The target was a DUF2187 domain-containing protein from Oenococcus: MPLKPNELAEQNSRFRVGDVLLAEPYGGLQHPITGQVERIYEHSLLIEITDNQKDDQITVTEMNHRAVVPMDSVEIIKRGPKPKKTETDDDA

The starting antibody Fv, numbered sequentially along its heavy (H:) and light (L:) chains, whose prefixes distinguish its residues from the target's, was: VH: QVQLQESGPGLVKPSETLSLTCTVSGGSFDNYYWSWVRQPPGKGLEWIGYIDFSEQTNYNPSLKSRLTISVDMSKSQFSLTLSSATAADTAVYYCARGDPRVSRGTPAYWGQGTLVTVSS VL: DIVMTQSPLSLPVTPGEPASISCRSSQSLVSGKNLIRLAWYLQKPGQSPQLLIYLASSRASGVPDRFSGSGSGTDFTLKISRVEAEDVGVYYCMQNLQESPTFGQGTRLEIK

The predicted pose of the binder on its target:
Amino acid sequence: MPLKPNELAEQNSRFRVGDVLLAEPYGGLQHPITGQVERIYEHSLLIEITDNQKDDQITVTEMNHRAVVPMDSVEIIKRGPKPKKTETDDDA
Amino acid sequence: QVQLQESGPGLVKPSETLSLTCTVSGGSFDNYYWSWVRQPPGKGLEWIGYIDFSEQTNYNPSLKSRLTISVDMSKSQFSLTLSSATAADTAVYYCARGDPRVSRGTPAYWGQGTLVTVSS
Amino acid sequence: DIVMTQSPLSLPVTPGEPASISCRSSQSLVSGKNLIRLAWYLQKPGQSPQLLIYLASSRASGVPDRFSGSGSGTDFTLKISRVEAEDVGVYYCMQNLQESPTFGQGTRLEIK
């Protein structure tokens, strides 16, 4: 069976669900944010924001702690778990 | 809360090897950067090098030929050796932990420092 | 090596007044499009350095709002909006763009 578009993007991406990223500020954010990859799209990533500056707290709350960030605006700072369901992730 | 403590001889003779150990408590070694920084008395800070969570090292080019940084995961320790010590190596030596969430391992937690004097 | 140059080297200030410390790098500290690999540290008398600012403008945990960082490219500024007695010490900028981080020479902030 052929993969759906987002499944194909994830399979061939340099990113992995669970990767922790440092992302450039965008929109109403004034500072870089740290987030964990939840989904991988063709040219962007859905991340959960796990660290942000105090000055951005209202904006982050309005974003429901979620951001869609371009792949060319991030740096991977920790790798997520391997894609096998039966193994737990390594320590953070 | 992570704590770092430097230990080693306070006096080293010229031409001998300066050796220090940093003991880490209250945290794991995974996903951190482990750094050494020194400060000659009355002078500024000088970065020495680091070892990352994959045991890759990165050394100050001016010290690289004499410098080794290593980790012992079983003892929660990382170490510094600097061979062929001279008086210019007299300094307070700090160990520090860098958190990649902050910025590519910019040191955020520092030990209290230990003075090493290189003298006859 | 990237050379970091601070000014002034000595900064006497009156309590309650603002202070400003400059740092210049010998080359751009920008990584990617807008990540600026510059940090500021304070070393209070007799203490280890403490991180104040990372990524040019982000405050470290527990650092008061009166500290702010700004700048881009090669010119950076640390500002203290109202200096307090506890702010006395030596301030260092540090670049962490390349594999060999380097510090500025330090700025000694003194009361009066």
């Amino acid at each position: 069976m052929p993969l759906k578009p987002n499944e194909l993007a994830e399979q061939n991406s340099r990113f992995r669900v669970g990767d922790v990223l440092l992302a450039e500020p965008y929109g109403g954010l004034q500072h870089p944010i740290t987030g964990q990859v939840e989904r991988i799209y063709e040219h962007s990533l859905l991340i959960e924001i796990t660290d942000n500056q105090k000055d951005d707290q209202i904006t982050v709350t309005e974003m429901n702690h979620r951001a869609v960030v371009p792949m060319d605006s991030v740096e991977i700072i920790k790798r997520g778990p391997k894609p096998k369901k039966t193994e737990t992730d390594d320590d953070a | 809360q992570v704590q770092l403590q430097e230990s080693g001889p306070g006096l080293v003779k010229p031409s001998e090897t300066l050796s220090l150990t940093c003991t880490v408590s209250g945290g794991s070694f995974d996903n951190y950067y482990w750094s050494w920084v020194r400060q000659p008395p009355g002078k500024g800070l000088e970065w020495i090098g680091y070892i990352d969570f994959s045991e890759q090292t990165n050394y100050n080019p001016s010290l690289k030929s004499r410098l080794t940084i290593s980790v012992d995961m079983s003892k929660s320790q990382f170490s510094l050796t600097l061979s062929s010590a001279t008086a210019a190596d007299t300094a307070v030596y700090y160990c520090a932990r860098g958190d990649p969430r902050v910025s590519r391992g910019t040191p955020a937690y520092w030990g209290q420092g230990t003075l090493v004097t290189v003298s006859s | 090596d990237i050379v970091m140059t601070q000014s002034p080297l000595s900064l006497p200030v009156t309590p309650g007044e603002p202070a400003s410390i400059s740092c210049r790098s010998s080359q751009s500290l920008v990584s990617g499009k807008n990540l600026i690999r510059l940090a500021w540290y304070l070393q209070k008398p007799g203490q280890s350095p403490q991180l104040l600012i990372y990524l040019a403008s982000s405050r470290a945990s527990g650092v008061p709002d009166r500290f702010s960082g700004s700048g881009s490219g090669t010119d950076f500024t640390l500002k203290i909006s109202r200096v307090e007695a506890e702010d006395v010490g030596v301030y260092y900028c540090m670049q962490n763009l390349q594999e060999s981080p380097t510090f500025g020479q330090g700025t000694r902030l003194e009361i009066k």

All structures and binding outcomes described here were predicted computationally, and none was measured.

The first design, L:p.Ser31Tyr in CDR-L1, reduced predicted binding. Neither it nor the starting antibody could be placed reliably on the target, so no contact explained the cost of the larger side chain. The starting sequence remained the reference, the best design so far.

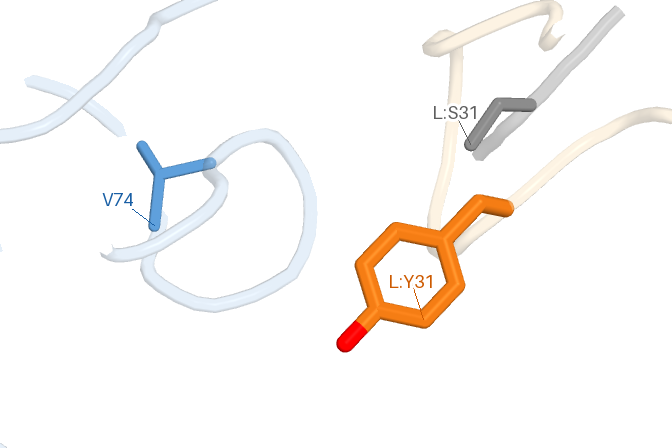
L:p.Ser31Tyr with target Val74, showing the old side chain in gray, the new one in orange and the target in blue. Only one of the repeated predictions is pictured each time, with dashes for its possible hydrogen bonds; only those that persist from model to model count as bonds in the text.

With H:p.Arg104Ala in CDR-H3, predicted binding improved greatly. The antibody now adopted a well-defined binding mode, with H:Ala104 resting against target Leu22. A methyl group probably suited this nonpolar spot, where the long, charged arginine may have obstructed docking. This design became the reference.

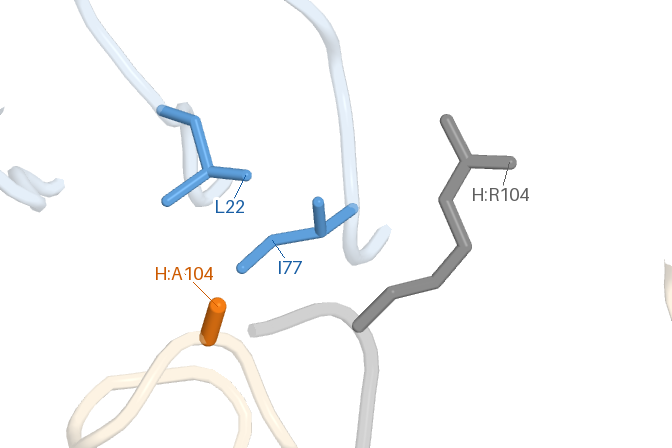
H:p.Arg104Ala with target Leu22 and Ile77, the old binder superimposed on the new pose.

The CDR-H3 substitution H:p.Pro100Leu sharply reduced predicted binding. The proline had lain against target Ile77 and Lys78, whereas the leucine variant had no reliable placement. Since both side chains are nonpolar, the proline's compact shape or its restraint of the loop probably mattered.

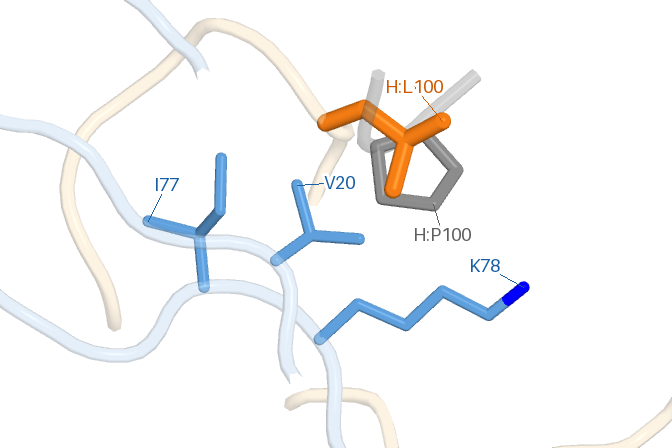
H:p.Pro100Leu with target Val20, Ile77 and Lys78.

Predicted binding was greatly reduced by H:p.Ser103Arg, in the same loop. The serine had engaged target Asp51 through a backbone hydrogen bond, and with arginine no convincing complex formed. Although arginine could in principle pair with aspartate, its bulk may have prevented this close approach.

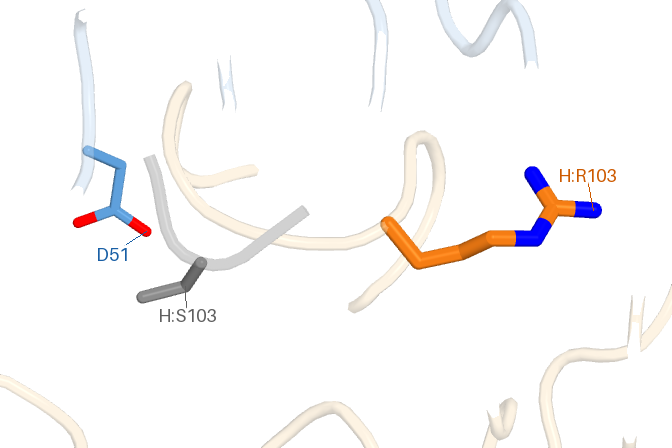
H:p.Ser103Arg with target Asp51, the variant superimposed on the earlier design's pose.

In CDR-L2, L:p.Ser58Asp caused a large reduction in predicted binding. The serine had sat against target Gln53, but the variant's placement was uncertain. A carboxylate may have been costly to desolvate here, or repelled by the generally acidic target.

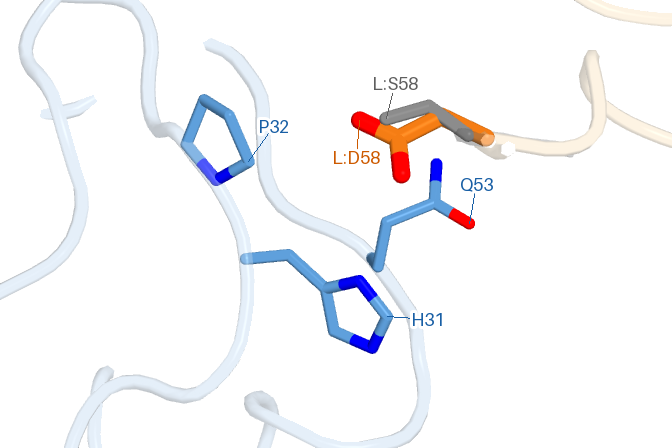
L:p.Ser58Asp with target His31, Pro32 and Gln53.

The design carrying L:p.Leu35Phe in CDR-L1 improved predicted binding. Phenylalanine kept the leucine's contacts with target Leu22, Glu24, Pro32 and Glu75 and also reached Ala23, suggesting that the broad ring covered this patch more fully. The antibody shifted as well, bringing H:Asp52 into a salt bridge with Lys78 and H:Pro100 against Val20, while H:Phe53 left Lys78 and L:Lys33 lost its backbone hydrogen bond to Glu24. Some of the gain may therefore have come from this rearrangement. The substitution joined H:p.Arg104Ala in the reference.

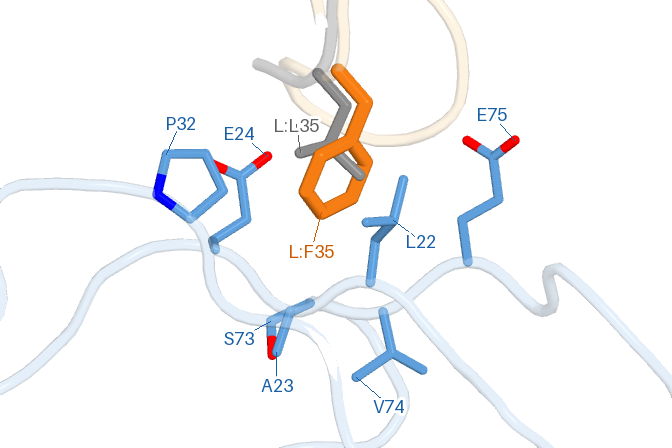
L:p.Leu35Phe with target residues including Leu22, Ala23, Glu24, Pro32 and Glu75.

Retested on this reference, H:p.Ser103Arg again reduced predicted binding severely. The backbone hydrogen bond to target Asp51 had survived the shift, and arginine once more left the complex poorly defined, consistent with a lack of room in either arrangement.

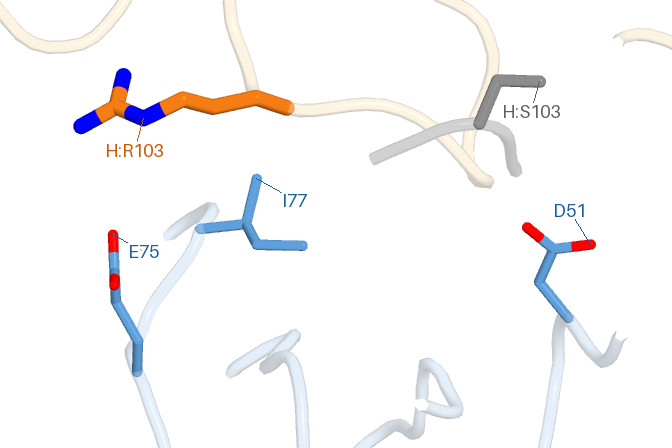
H:p.Ser103Arg with target Asp51, Glu75 and Ile77, the variant overlaid on the earlier design's pose.

A large reduction in predicted binding followed H:p.Tyr33His in CDR-H1. The tyrosine had hydrogen-bonded to the backbone of target Ile77 and leaned on Lys78; histidine, perhaps too short, made no lasting contact. As the antibody moved, the H:Asp52 salt bridge broke and both H:Pro100 and H:Arg101 left Val20. New contacts of H:Phe53 with Arg79, H:Arg101 with Asp51 and H:Ala104 with Glu75 apparently did not compensate.

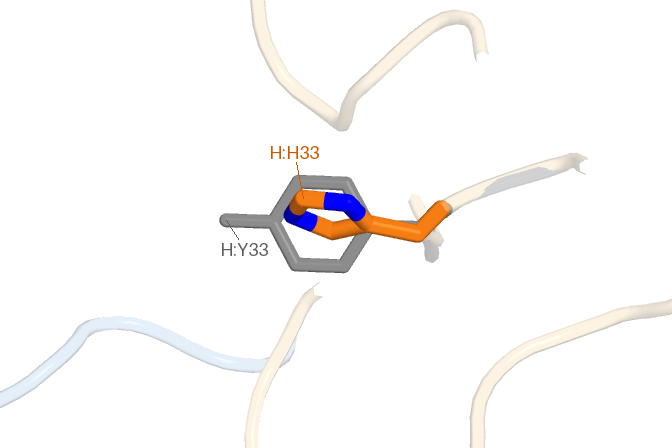
H:p.Tyr33His, the old binder overlaid on the new pose, with no target residue near enough to draw.

Introducing H:p.Arg101Pro into CDR-H3 strongly reduced predicted binding. Proline retained the arginine's packing and backbone hydrogen bond with target Thr50 but lost Val20, and H:Tyr33 no longer rested on Lys78. The arginine's long aliphatic stem probably spanned Val20 and Thr50 in a way that the short ring could not.

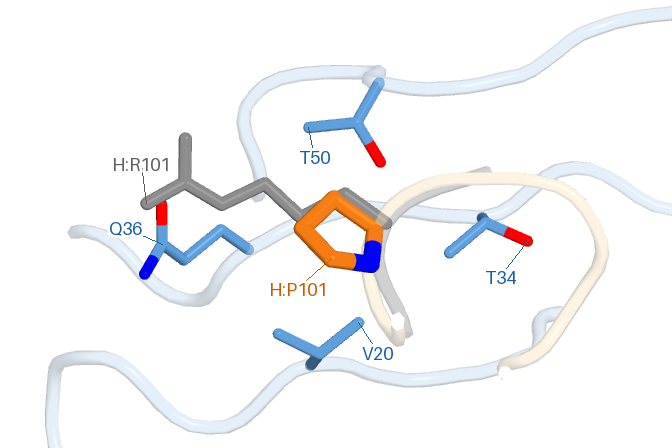
H:p.Arg101Pro with target Val20, Thr34, Gln36 and Thr50.

Predicted binding was essentially unchanged by L:p.Ser31Asn. The serine's hydrogen bond to target Glu75 gave way to a glancing contact, and neighbouring L:Gly32 lost its backbone hydrogen bond to the same residue. These bonds thus seemed to contribute little net stability. The reference kept serine.

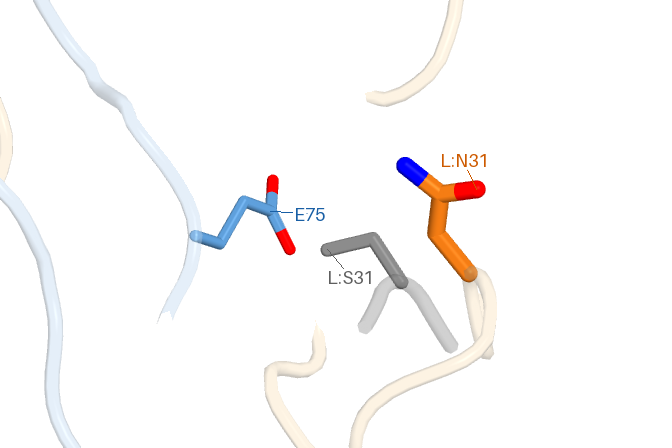
L:p.Ser31Asn with target Glu75.

The substitution H:p.Ala104Met greatly reduced predicted binding. In the reference, alanine only grazed target Leu22, Asp51 and Ile77; with methionine, no dependable binding mode emerged. Because charged arginine and nonpolar methionine both fared poorly here, small size was the likeliest advantage of alanine.

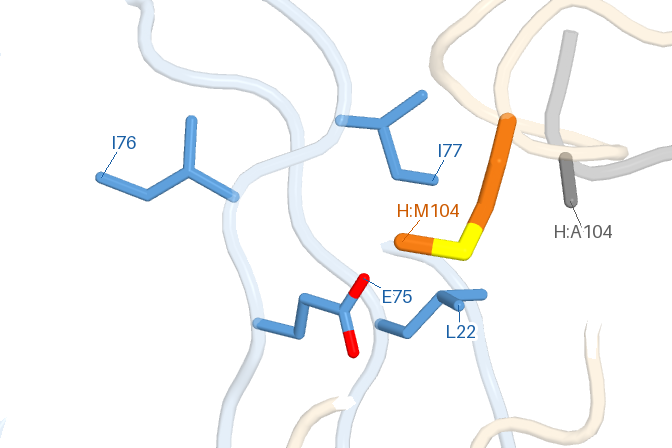
H:p.Ala104Met with target Leu22, Glu75, Ile76 and Ile77, the variant superimposed on the earlier design's pose.

With H:p.Arg101Ile, predicted binding was much reduced. Isoleucine preserved the contact with target Val20 and the backbone hydrogen bond to Thr50, but not the packing against Thr50. The antibody shifted, so that H:Asn31 and H:Phe53 met Lys78 in place of H:Tyr33 and H:Asp52, and H:Pro100 left Val20. Like the proline design, this suggested that the side chain needed enough reach to cover Val20 and Thr50 together.

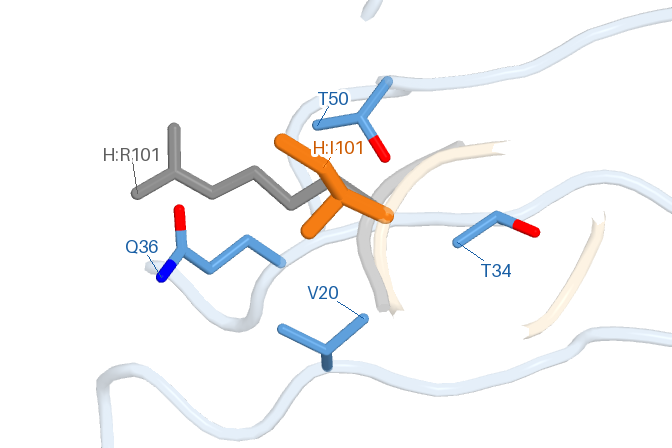
H:p.Arg101Ile with target Val20, Thr34, Gln36 and Thr50.

In CDR-H1, H:p.Tyr32Arg reduced predicted binding steeply. The tyrosine had made no persistent contact with the target, yet the variant could not be docked with confidence. The contacts did not explain this, although the ring may have supported the conformation of the binding loops.

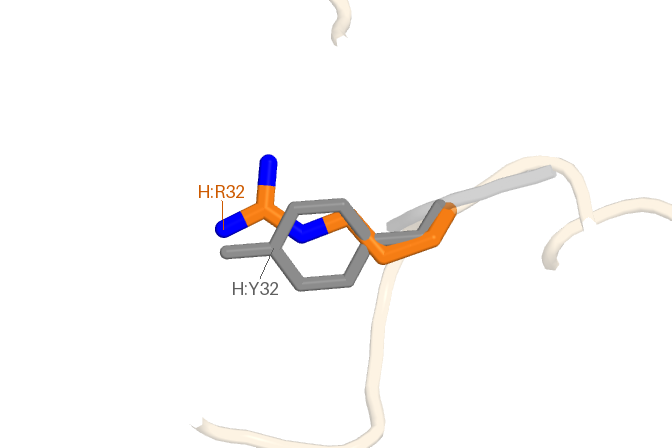
H:p.Tyr32Arg, the variant overlaid on the earlier design's pose, with no target residue near enough to draw.

Predicted binding was reduced by H:p.Asp52Thr in CDR-H2. Neutral threonine could not replace the aspartate's salt bridge with target Lys78 and found no stable partner on the target. H:Asn31 gained a hydrogen bond to that lysine, apparently an incomplete replacement for the charge pair.

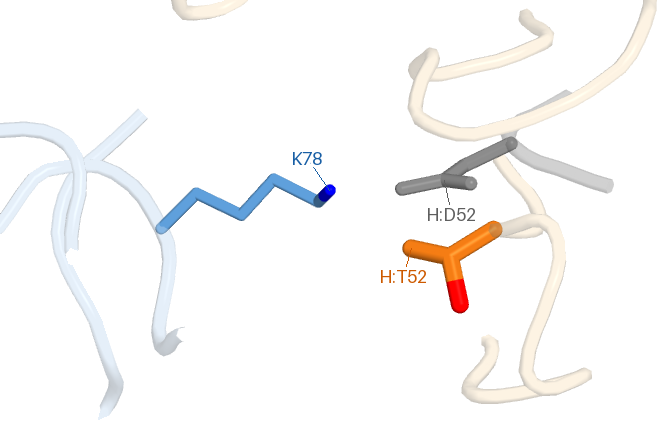
H:p.Asp52Thr with target Lys78.

The CDR-H1 substitution H:p.Asn31Asp left predicted binding about the same and was not retained. The asparagine had no consistent target contact in the reference, and aspartate merely brushed Lys78. The added charge was probably too peripheral to help with a lysine already paired with H:Asp52.

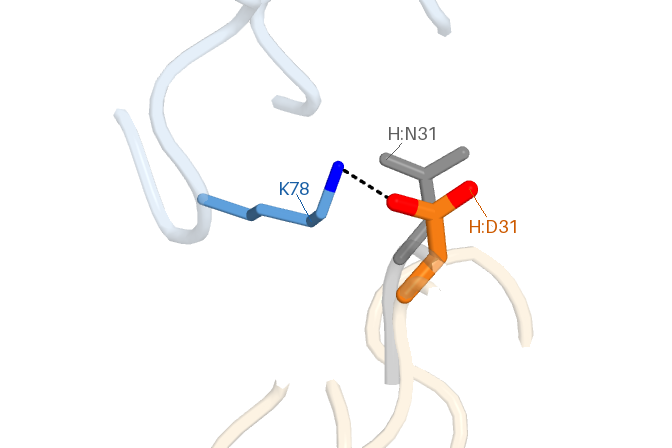
H:p.Asn31Asp with target Lys78.

A reduction in predicted binding followed L:p.Ser58Asn. Asparagine lay against target Gln53 just as serine had, so the contacts offered no clear explanation. The larger polar group may have been partly buried without gaining a hydrogen bond.

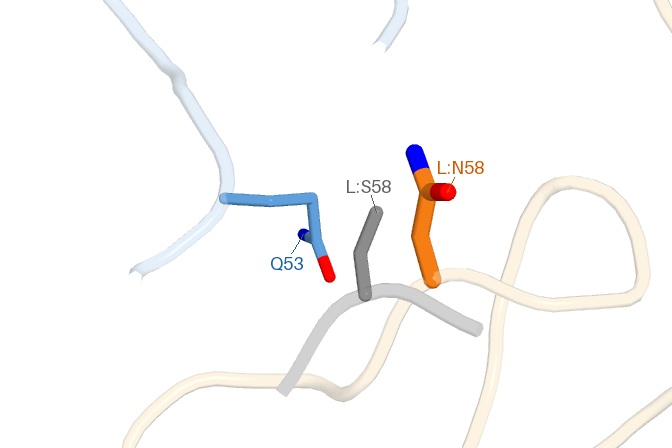
L:p.Ser58Asn with target Gln53.

At the same position, L:p.Ser58Leu improved predicted binding. Leucine maintained the contact with target Gln53 and extended to Pro32, although L:Lys33 lost its contact with Asp72. Since the similarly sized aspartate and asparagine had both been unfavorable, the gain probably came from placing a nonpolar side chain against the proline ring. This design became the reference.

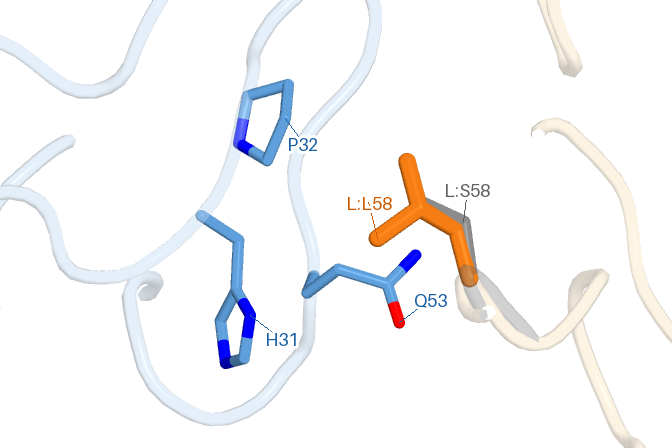
L:p.Ser58Leu with target His31, Pro32 and Gln53, the old binder superimposed on the new pose.

The best design overall was H:p.Arg104Ala/L:p.Leu35Phe/L:p.Ser58Leu, with a confidently modelled interface and greatly improved predicted binding relative to the start. Its sequence was: VH: QVQLQESGPGLVKPSETLSLTCTVSGGSFDNYYWSWVRQPPGKGLEWIGYIDFSEQTNYNPSLKSRLTISVDMSKSQFSLTLSSATAADTAVYYCARGDPRVSAGTPAYWGQGTLVTVSS VL: DIVMTQSPLSLPVTPGEPASISCRSSQSLVSGKNFIRLAWYLQKPGQSPQLLIYLASLRASGVPDRFSGSGSGTDFTLKISRVEAEDVGVYYCMQNLQESPTFGQGTRLEIK

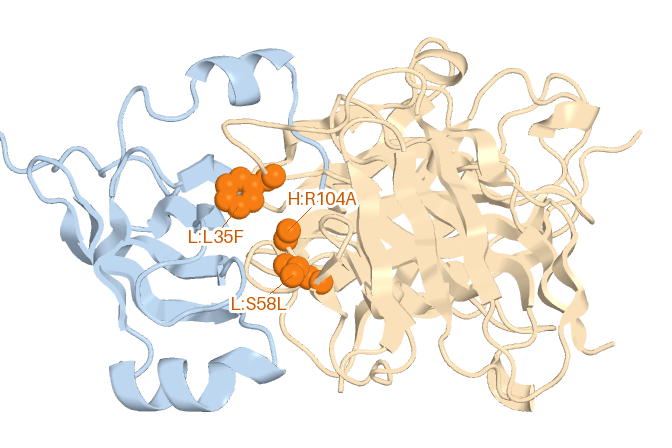
The whole final complex, with the target in pale blue, the binder in pale orange and the side chains that differ from the start as orange spheres.

Taken together, the predictions favored a binder that brought CDR-H3 close to the target's strands. This called for small side chains at H:103 and H:104, beside Asp51 and Leu22, proline at H:100, and a long arginine at H:101 across Val20 and Thr50. In the light chain they favored nonpolar bulk, with an aromatic ring at L:35 over Leu22, Ala23 and Pro32, and leucine at L:58 against Pro32 and Gln53. Target Lys78 was best served by tyrosine at H:33 and a negative charge at H:52. The modelled interface also included a salt bridge from L:Arg37 to Glu75, a hydrogen bond from framework L:Tyr54 to Asp51, packing of L:Leu55 against Leu22 and a backbone hydrogen bond between L:Arg59 and Gln53, although these positions were never varied.

The predictions tolerated asparagine at L:31 and aspartate at H:31 without benefit. They argued against long side chains at H:103 or H:104, aspartate or asparagine at L:58, and, in the starting antibody at least, tyrosine at L:31. They also favored keeping H:Tyr32, whose replacement by arginine was costly even though it had no regular contact with the target.